The target was a bacterial acylphosphatase, a small enzyme that hydrolyses acyl phosphates. The binding site lay where two helices met the neighbouring strands and the N-terminus, a surface that mixed nonpolar side chains with amides and several glutamates.

Target sequence: MSLVRAHFLVKGFVQGVGFRYFVLRQAAALQLNGWVRNRYNGSVEGVVEGPEAEVKEFLDRCRRGPAWAEVKEVKVQYEEPRGETTFRIRSSV

Starting binder, a nanobody of 118 residues: QVQLQESGGGLVQPGGSLRLSCAASGFISSSSIMSWVRQAPGEGREWVSSILLRNGETYYADSVKGRFTIARDNVKNTLYLLMDSLKSDDTAVYYCARFDRAARELSWGQGTQVTVSS

Here is the predicted structure of the unmutated complex.
């Protein structure tokens, strides 16, 4: 098992439905680091770092989403870890 | 570096129970998370459960919630996974893992086989 970093992009009806707070809760539950933000094109974007199995579970939870969201797609790109030490919501772009 | 050794796996019938143990050697800081992760034949690794050493909070994958219990004995420096109501889908090698979030250090053991078959 290894430490991994995933950049993820969530498309669908995913803004204004508590998605970023849902992500924050999942990261806390799995003790993962990174960040999440809204993009002005309507998607939700972030990075998540931690042990591979927990990162996979986090991404699966994002694919299901919270009850009020309709997740159409989660695009994932793995990257070299950058040493994230917290998980936070960042400003929209 | 922390060394981890799993034990307690075996063959069990559906509906049965097992207790897995993970003995740790070396210092495990309160900033550590201890986890069980499993790998079924031909599949990727699947997170099962975690316990946060800072506050004792526990977390479970949906597939095991209500059937499995993670616990830690701080005196013996041992992590447990109590598995009840076992199903064939639970057949896997079970790994104990420790992640120190502050130090960004990950350790795991060699695994113990759990086989659930009729």
């Amino acid at each position: 098992m290894s430490l991994v970093r995933a950049h993820f992009l969530v498309k669908g009806f995913v803004q204004g439905v508590g998605f970023r707070y849902f992500v924050l809760r999942q990261a806390a539950a799995l003790q993962l680091n990174g960040w999440v933000r809204n993009r002005y094109n309507g998607s939700v974007e972030g990075v998540v770092e931690g042990p591979e199995a927990e990162v996979k579970e986090f991404l699966d939870r994002c694919r299901r989403g919270p009850a009020w969201a309709e997740v159409k797609e989660v695009k994932v790109q793995y990257e070299e870890p950058r040493g994230e030490t917290t998980f936070r919501i960042r400003s929209s772009v | 570096q922390v060394q981890l050794q799993e034990s307690g796996g075996g063959l069990v019938q559906p509906g049965g129970s097992l207790r897995l143990s993970c003995a740790a050697s070396g210092f495990i800081s309160s900033s550590s998370i201890m986890s069980w992760v499993r790998q079924a034949p031909g599949e990727g690794r699947e997170w099962v459960s975690s316990i946060l050493l800072r506050n004792g909070e526990t977390y479970y994958a949906d597939s095991v919630k209500g059937r499995f219990t993670i616990a830690r004995d701080n005196v013996k420096n041992t992590l447990y996974l109590l598995m009840d109501s076992l199903k064939s889908d639970d057949t896997a090698v079970y790994y104990c893992a420790r992640f120190d979030r502050a130090a960004r250090e990950l350790s795991w053991g060699q695994g113990t086989q759990v086989t659930v078959s009729s």

All structures and binding effects described here were computed, and none was measured. Residues are numbered sequentially along each chain, without an antibody numbering scheme.

In the starting model, the nanobody's third binding loop, CDR3, placed F99 and L106 against target L3 and P51, with R101 and R104 reaching polar residues. The binder's framework also took part, notably through R45 and W47. Each candidate was compared with the baseline, the best design up to that point.

## Candidate 1: R101->K

The CDR3 mutation R101->K was predicted to be very damaging. Binder R101 had rested against target Q31 and formed hydrogen bonds with both Q31 and N33. Lysine keeps the positive charge but is shorter and has fewer hydrogen-bond donors. The candidate could not be placed reliably on the target, so it was unclear whether those differences caused the loss in this sequence.

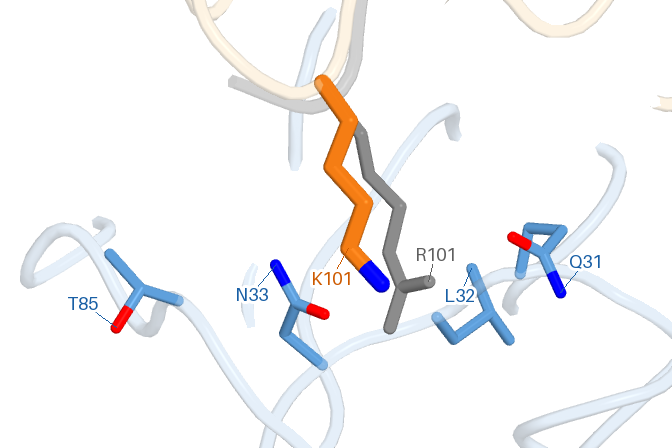
R101->K beside target Q31 and N33, with the old side chain in gray, the new one in orange and target residues in blue. Each close-up shows one of several predicted models, with close polar atoms joined by dashes; the description keeps to bonds found in a majority of the models.

## Candidate 2: L106->V

Predicted affinity decreased sharply with L106->V, also in CDR3. The leucine had nestled among target M1, S2, L3 and P51. No dependable binding geometry emerged for valine, which is one carbon shorter and may have been unable to span this largely nonpolar patch.

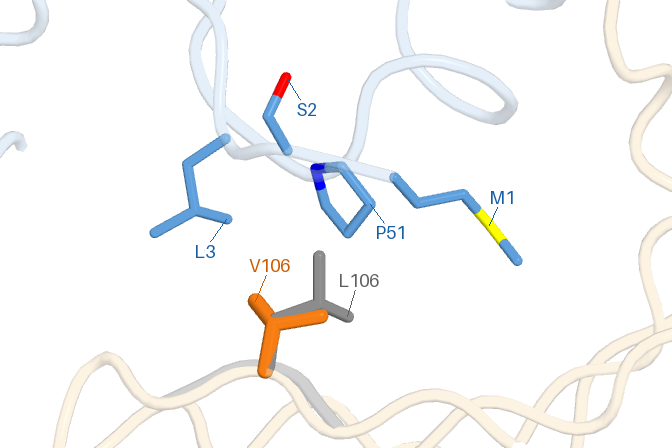
L106->V among target M1, S2, L3 and P51.

## Candidate 3: S50->D

In CDR2, S50->D was expected to reduce affinity greatly. The small serine had only grazed target E54. Although the mutant complex was too uncertain to interpret, aspartate would bring a negative charge close to that glutamate, making repulsion a plausible cause.

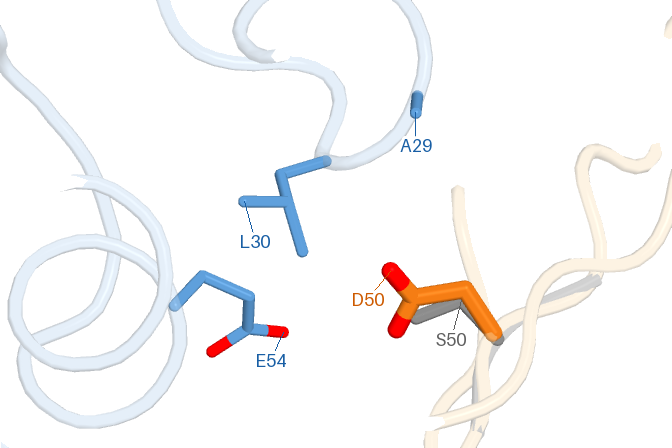
S50->D near target A29, L30 and E54.

## Candidate 4: L52->H and R101->L

Combining L52->H in CDR2 with R101->L in CDR3 was predicted to be highly harmful. Both original residues had lain against target Q31. Histidine made one position more polar, while leucine removed the other's ability to form side-chain hydrogen bonds with target Q31 and N33. No convincing complex resulted, and the two effects could not be separated.

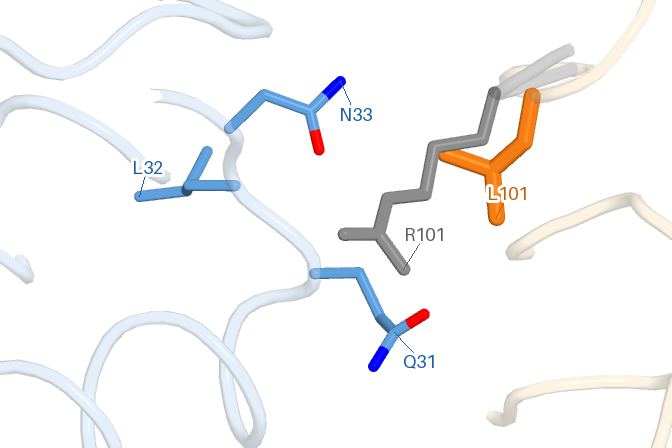
R101->L beside target Q31, L32 and N33.

## Candidate 5: R104->Y

Predicted binding was improved by R104->Y in CDR3. The arginine had formed a salt bridge with target E49 and touched G83. Tyrosine engaged E49 through a hydrogen bond instead, and it packed against target L3, E49, P81 and G83. An aromatic ring with a polar tip suits such a mixed surface, and the wider packing probably outweighed the lost charge pair. Y104 entered the baseline.

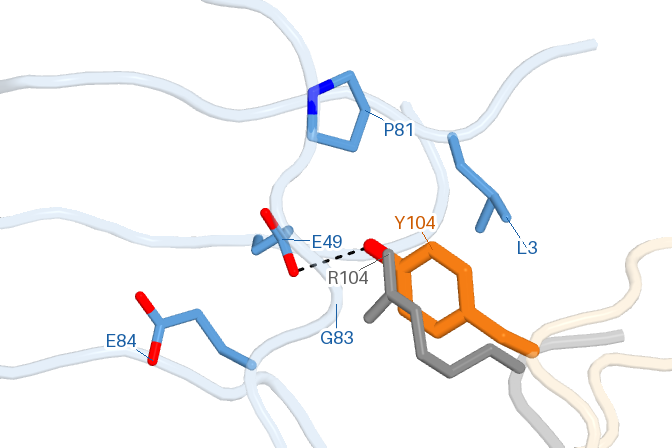
R104->Y with target L3, E49, P81 and G83.

## Candidate 6: I33->V

The CDR1 mutation I33->V was predicted to be advantageous. Isoleucine and valine both leaned on target Q31, so the contacts did not explain the gain. Valine keeps the branched, nonpolar shape with one carbon fewer and may simply have fitted more easily. The baseline now carried V33 and Y104.

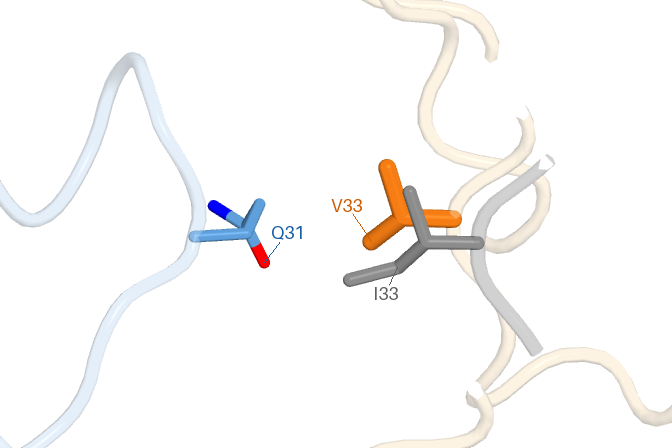
I33->V next to target Q31.

## Candidate 7: R101->N

With R101->N, predicted binding was severely reduced. The arginine's hydrogen bonds to target Q31 and N33 disappeared, and the asparagine lay against target Y21, outside the original site. Binder L106 also lost its contact with target M1. These changes suggested that the nanobody had shifted, perhaps because a short, neutral side chain could not hold the loop at Q31.

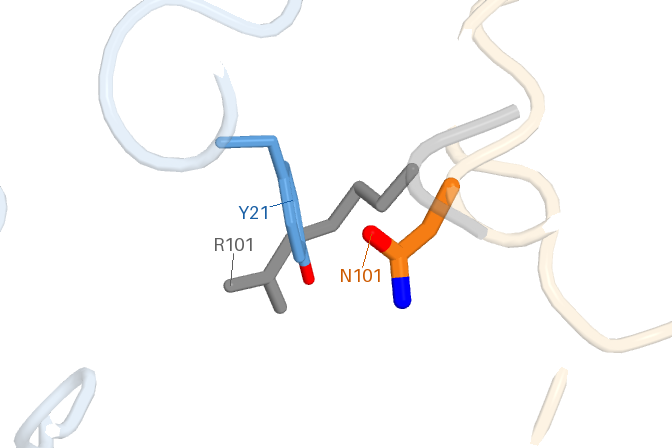
R101->N shown with target Y21.

## Candidate 8: L106->I

Exchanging leucine for its isomer, L106->I, was predicted to be strongly damaging. Isoleucine kept the contacts with target L3 and P51 but lost those with M1 and S2. Like valine, it branches close to the backbone. The position therefore seemed to depend on leucine's shape, since equal size and similar hydrophobicity were not enough.

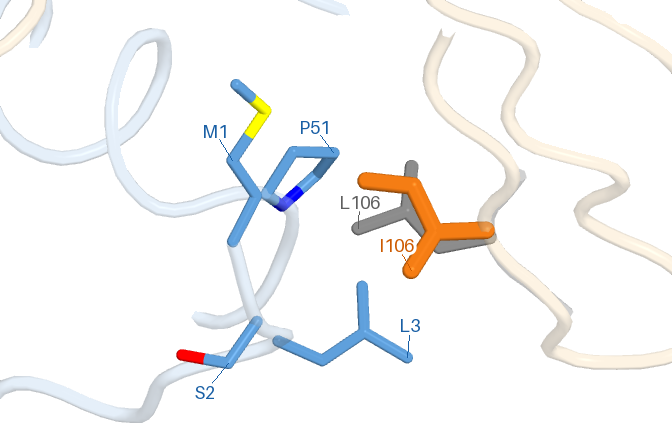
L106->I alongside target M1, S2, L3 and P51.

## Candidate 9: F99->M and L106->H

A large decrease in predicted affinity followed the CDR3 pair F99->M and L106->H. The original residues had jointly covered target L3 and P51, whereas the mutant had no well-defined placement. Trading a rigid ring for a flexible chain and leucine for a polar ring probably disturbed this nonpolar cluster, though either mutation could have dominated.

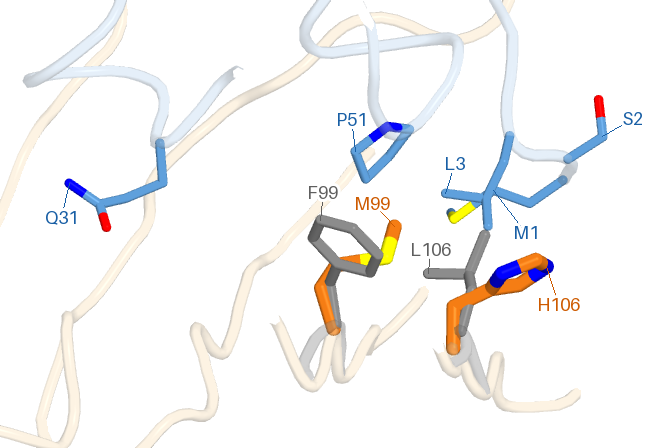
F99->M and L106->H with target M1, S2, L3, Q31 and P51.

## Candidate 10: A97->I

At the base of CDR3, A97->I was predicted to be very harmful. In the baseline, the alanine touched target M1. The prediction gave no trustworthy contacts for isoleucine, but its three extra carbons may have crowded that methionine or the surrounding binder residues.

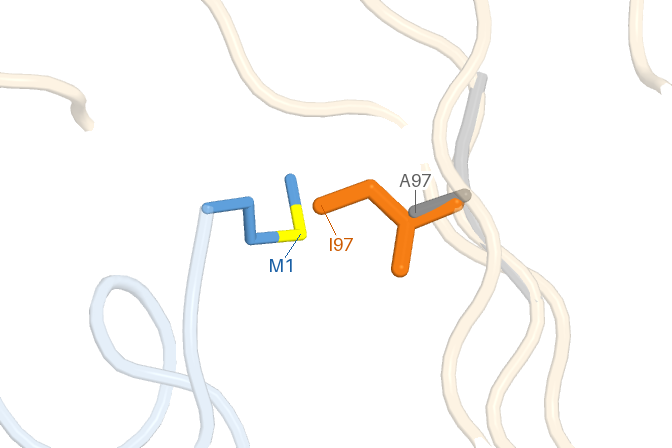
A97->I next to target M1.

## Candidate 11: F99->K

F99->K was expected to reduce affinity substantially. The binder's phenylalanine had offered a broad nonpolar face to target L3 and P51, neither of whose side chains can compensate a buried charge. Lysine was probably a poor chemical match there, although its position could not be modelled with confidence.

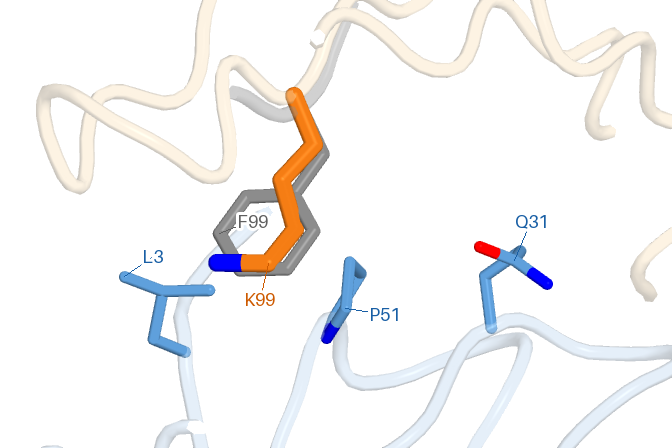
F99->K near target L3, Q31 and P51.

## Candidate 12: V33->I and A102->V

Predicted binding was greatly reduced when V33->I in CDR1 accompanied A102->V in CDR3. Binder V33 had touched target Q31, while A102 had no consistent partner, and the new complex was poorly defined. Restoring isoleucine undid the gain of candidate 6 and probably contributed. Valine at 102 might also have altered the loop's shape, but it was not tested alone.

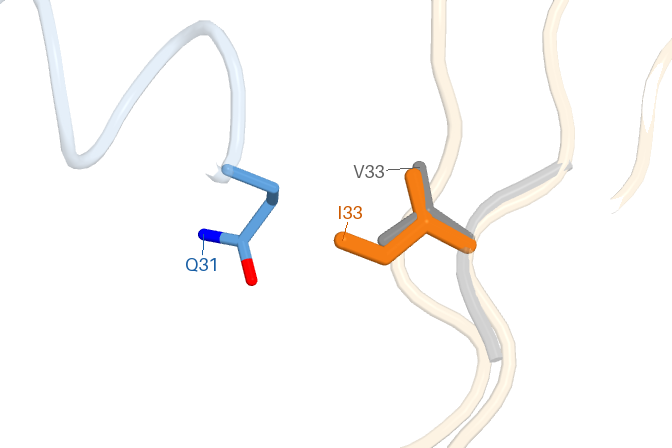
V33->I beside target Q31.

## Candidate 13: R101->Q and L106->N

Together, R101->Q and L106->N were predicted to be severely damaging. Glutamine shortened and neutralized the side chain that had bonded to target Q31 and N33. Asparagine put a polar amide where leucine had met the target's N-terminal residues and P51. With no reliable structure for the pair, either change remained a plausible cause.

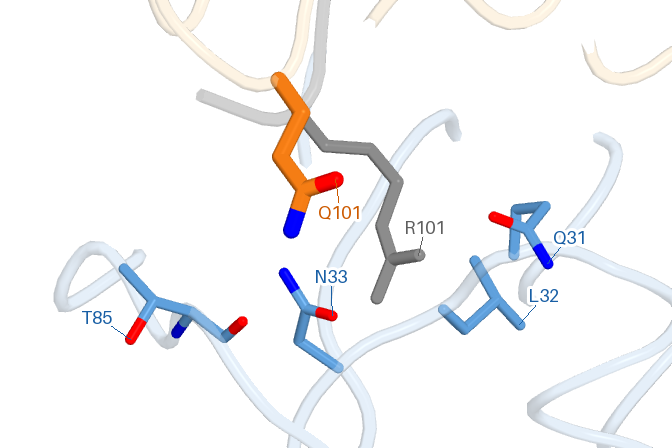
R101->Q with target Q31, L32, N33 and T85.

## Candidate 14: L53->A and R101->K

Predicted affinity increased with L53->A in CDR2 and R101->K in CDR3. Binder position 53 made no lasting target contact as either leucine or alanine. K101 preserved the packing and hydrogen bond at target Q31 but gave up the bond to N33, so the contacts offered no clear reason for the gain.

The same lysine had been predicted to be very damaging in candidate 1. Here the binder also carried V33, A53 and Y104, which suggested that the effect of K101 depended on the surrounding sequence. Neither new mutation could be credited alone, and both joined the baseline.

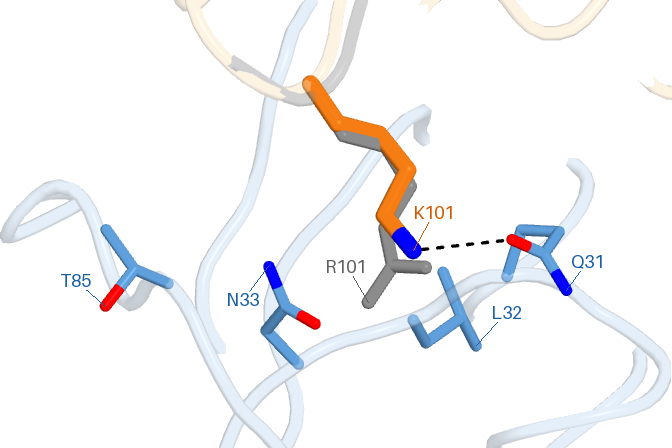
R101->K near target Q31, L32, N33 and T85.

## Candidate 15: A53->L and L106->E

The binder mutations A53->L and L106->E were expected to reduce affinity by a wide margin. Position 53 had lacked a regular target contact, whereas L106 had sat against target M1, S2, L3 and P51. Burying a carboxylate in that patch would probably be costly. However, no credible bound arrangement was found, and the restored leucine at 53 may have shared responsibility.

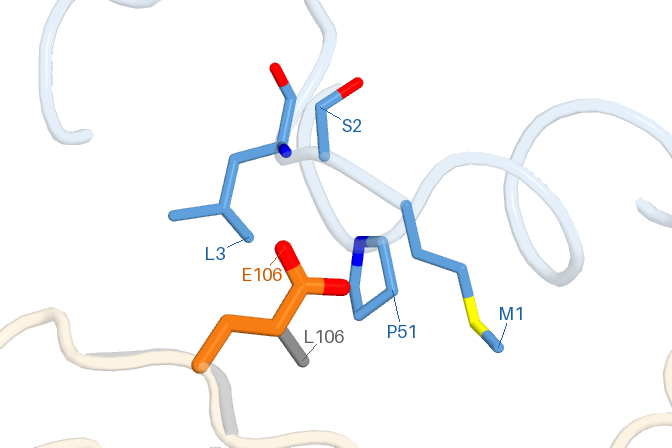
L106->E among target M1, S2, L3 and P51.

## Candidate 16: I28->T and K101->R

Pairing I28->T in CDR1 with K101->R in CDR3 was predicted to be harmful. Neither residue at binder position 28 engaged the target consistently. Arginine kept the hydrogen bond to target Q31 and regained the one to N33, but lost the packing that lysine had made against Q31. That loss, or an indirect effect of T28, may have outweighed the extra bond.

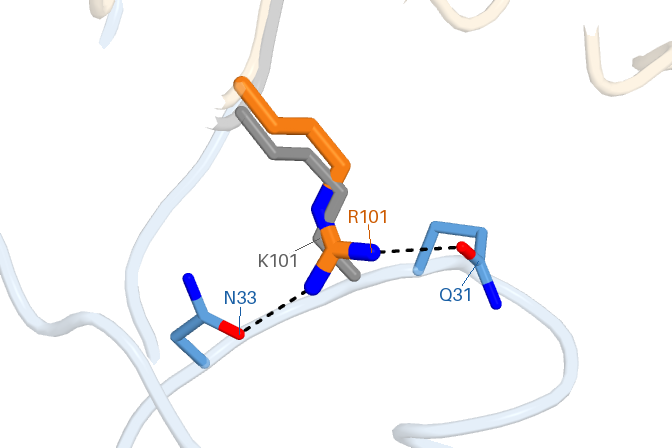
K101->R beside target Q31 and N33.

## Candidate 17: S50->Y

With S50->Y in CDR2, predicted affinity decreased steeply. Serine had made only glancing contact with target E54, and the tyrosine variant had no clear binding orientation. Its large ring may not have fitted between the proteins. Taken with the aspartate result, this suggested that a lightly contacting position could still need a small, neutral residue.

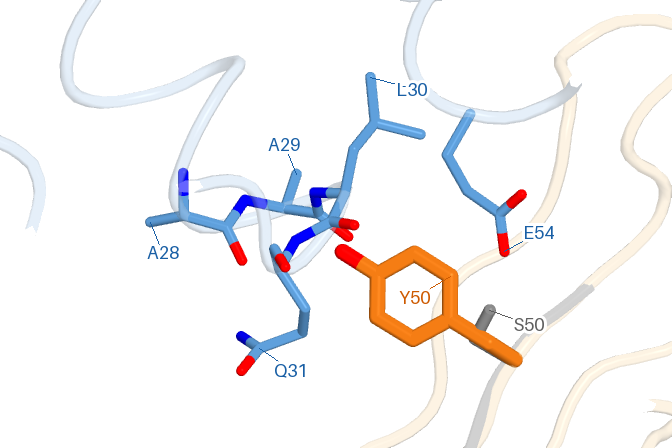
S50->Y near target A29, L30, Q31 and E54.

## Candidate 18: Y104->R

The reversion Y104->R was predicted to be highly damaging. In the baseline, the tyrosine lay against target L3, E49 and G83 and hydrogen-bonded to E49. Arginine could in principle have restored the original salt bridge, but no reliable complex supported this. The result agreed with candidate 5 in favoring the aromatic side chain, and Y104 was retained.

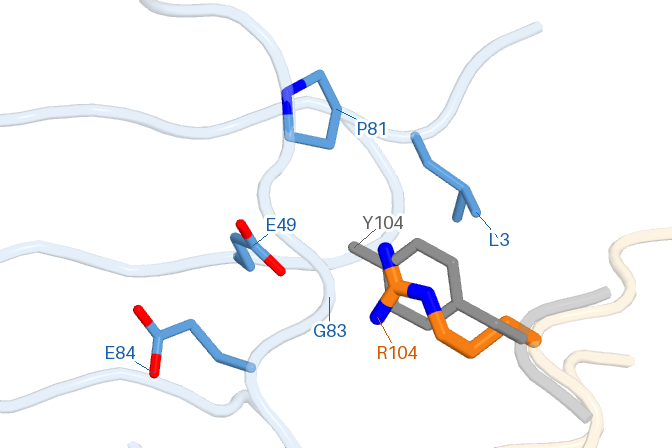
Y104->R with target L3, E49, P81 and G83.

## The resulting design

Candidate 14 was the best design overall, carrying I33->V, L53->A, R101->K and R104->Y. Its predicted binding was greatly improved over the starting nanobody, and its interface was modelled with moderate confidence.

Final sequence: QVQLQESGGGLVQPGGSLRLSCAASGFISSSSVMSWVRQAPGEGREWVSSILARNGETYYADSVKGRFTIARDNVKNTLYLLMDSLKSDDTAVYYCARFDKAAYELSWGQGTQVTVSS

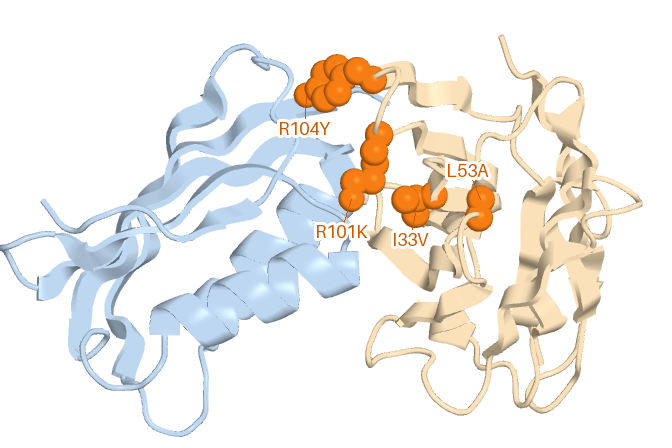
The whole final complex, with the target in pale blue, the binder in pale orange and side chains that differ from the start as orange spheres.

## What the target favored in a binder

The predictions favored a closely fitted nonpolar cluster over target L3 and P51, supplied by binder F99 and L106. Leucine at 106 also reached target M1 and S2, and even valine or isoleucine was predicted to be very damaging there. Beside this cluster, tyrosine was preferred to arginine at binder position 104, where it combined packing with a hydrogen bond to target E49.

Around target Q31, the preferred binder had valine at 33 and a long, positively charged hydrogen-bond donor at 101. Arginine served in the earlier baselines, while lysine was favored only in the company of binder V33, A53 and Y104. A bond to target N33 was dispensable in that setting.

The rest of the modelled interface included a salt bridge from binder R45 to target E52, a hydrogen bond from binder S35 to target E54, and binder W47 lying across target L30, A53, E54 and E57. These binder positions were never varied, so their preferences remained unknown.

The predictions argued against added bulk at binder positions 50 and 97, a negative charge facing target E54, a short neutral residue at binder position 101, and polar or charged replacements for binder F99 and L106.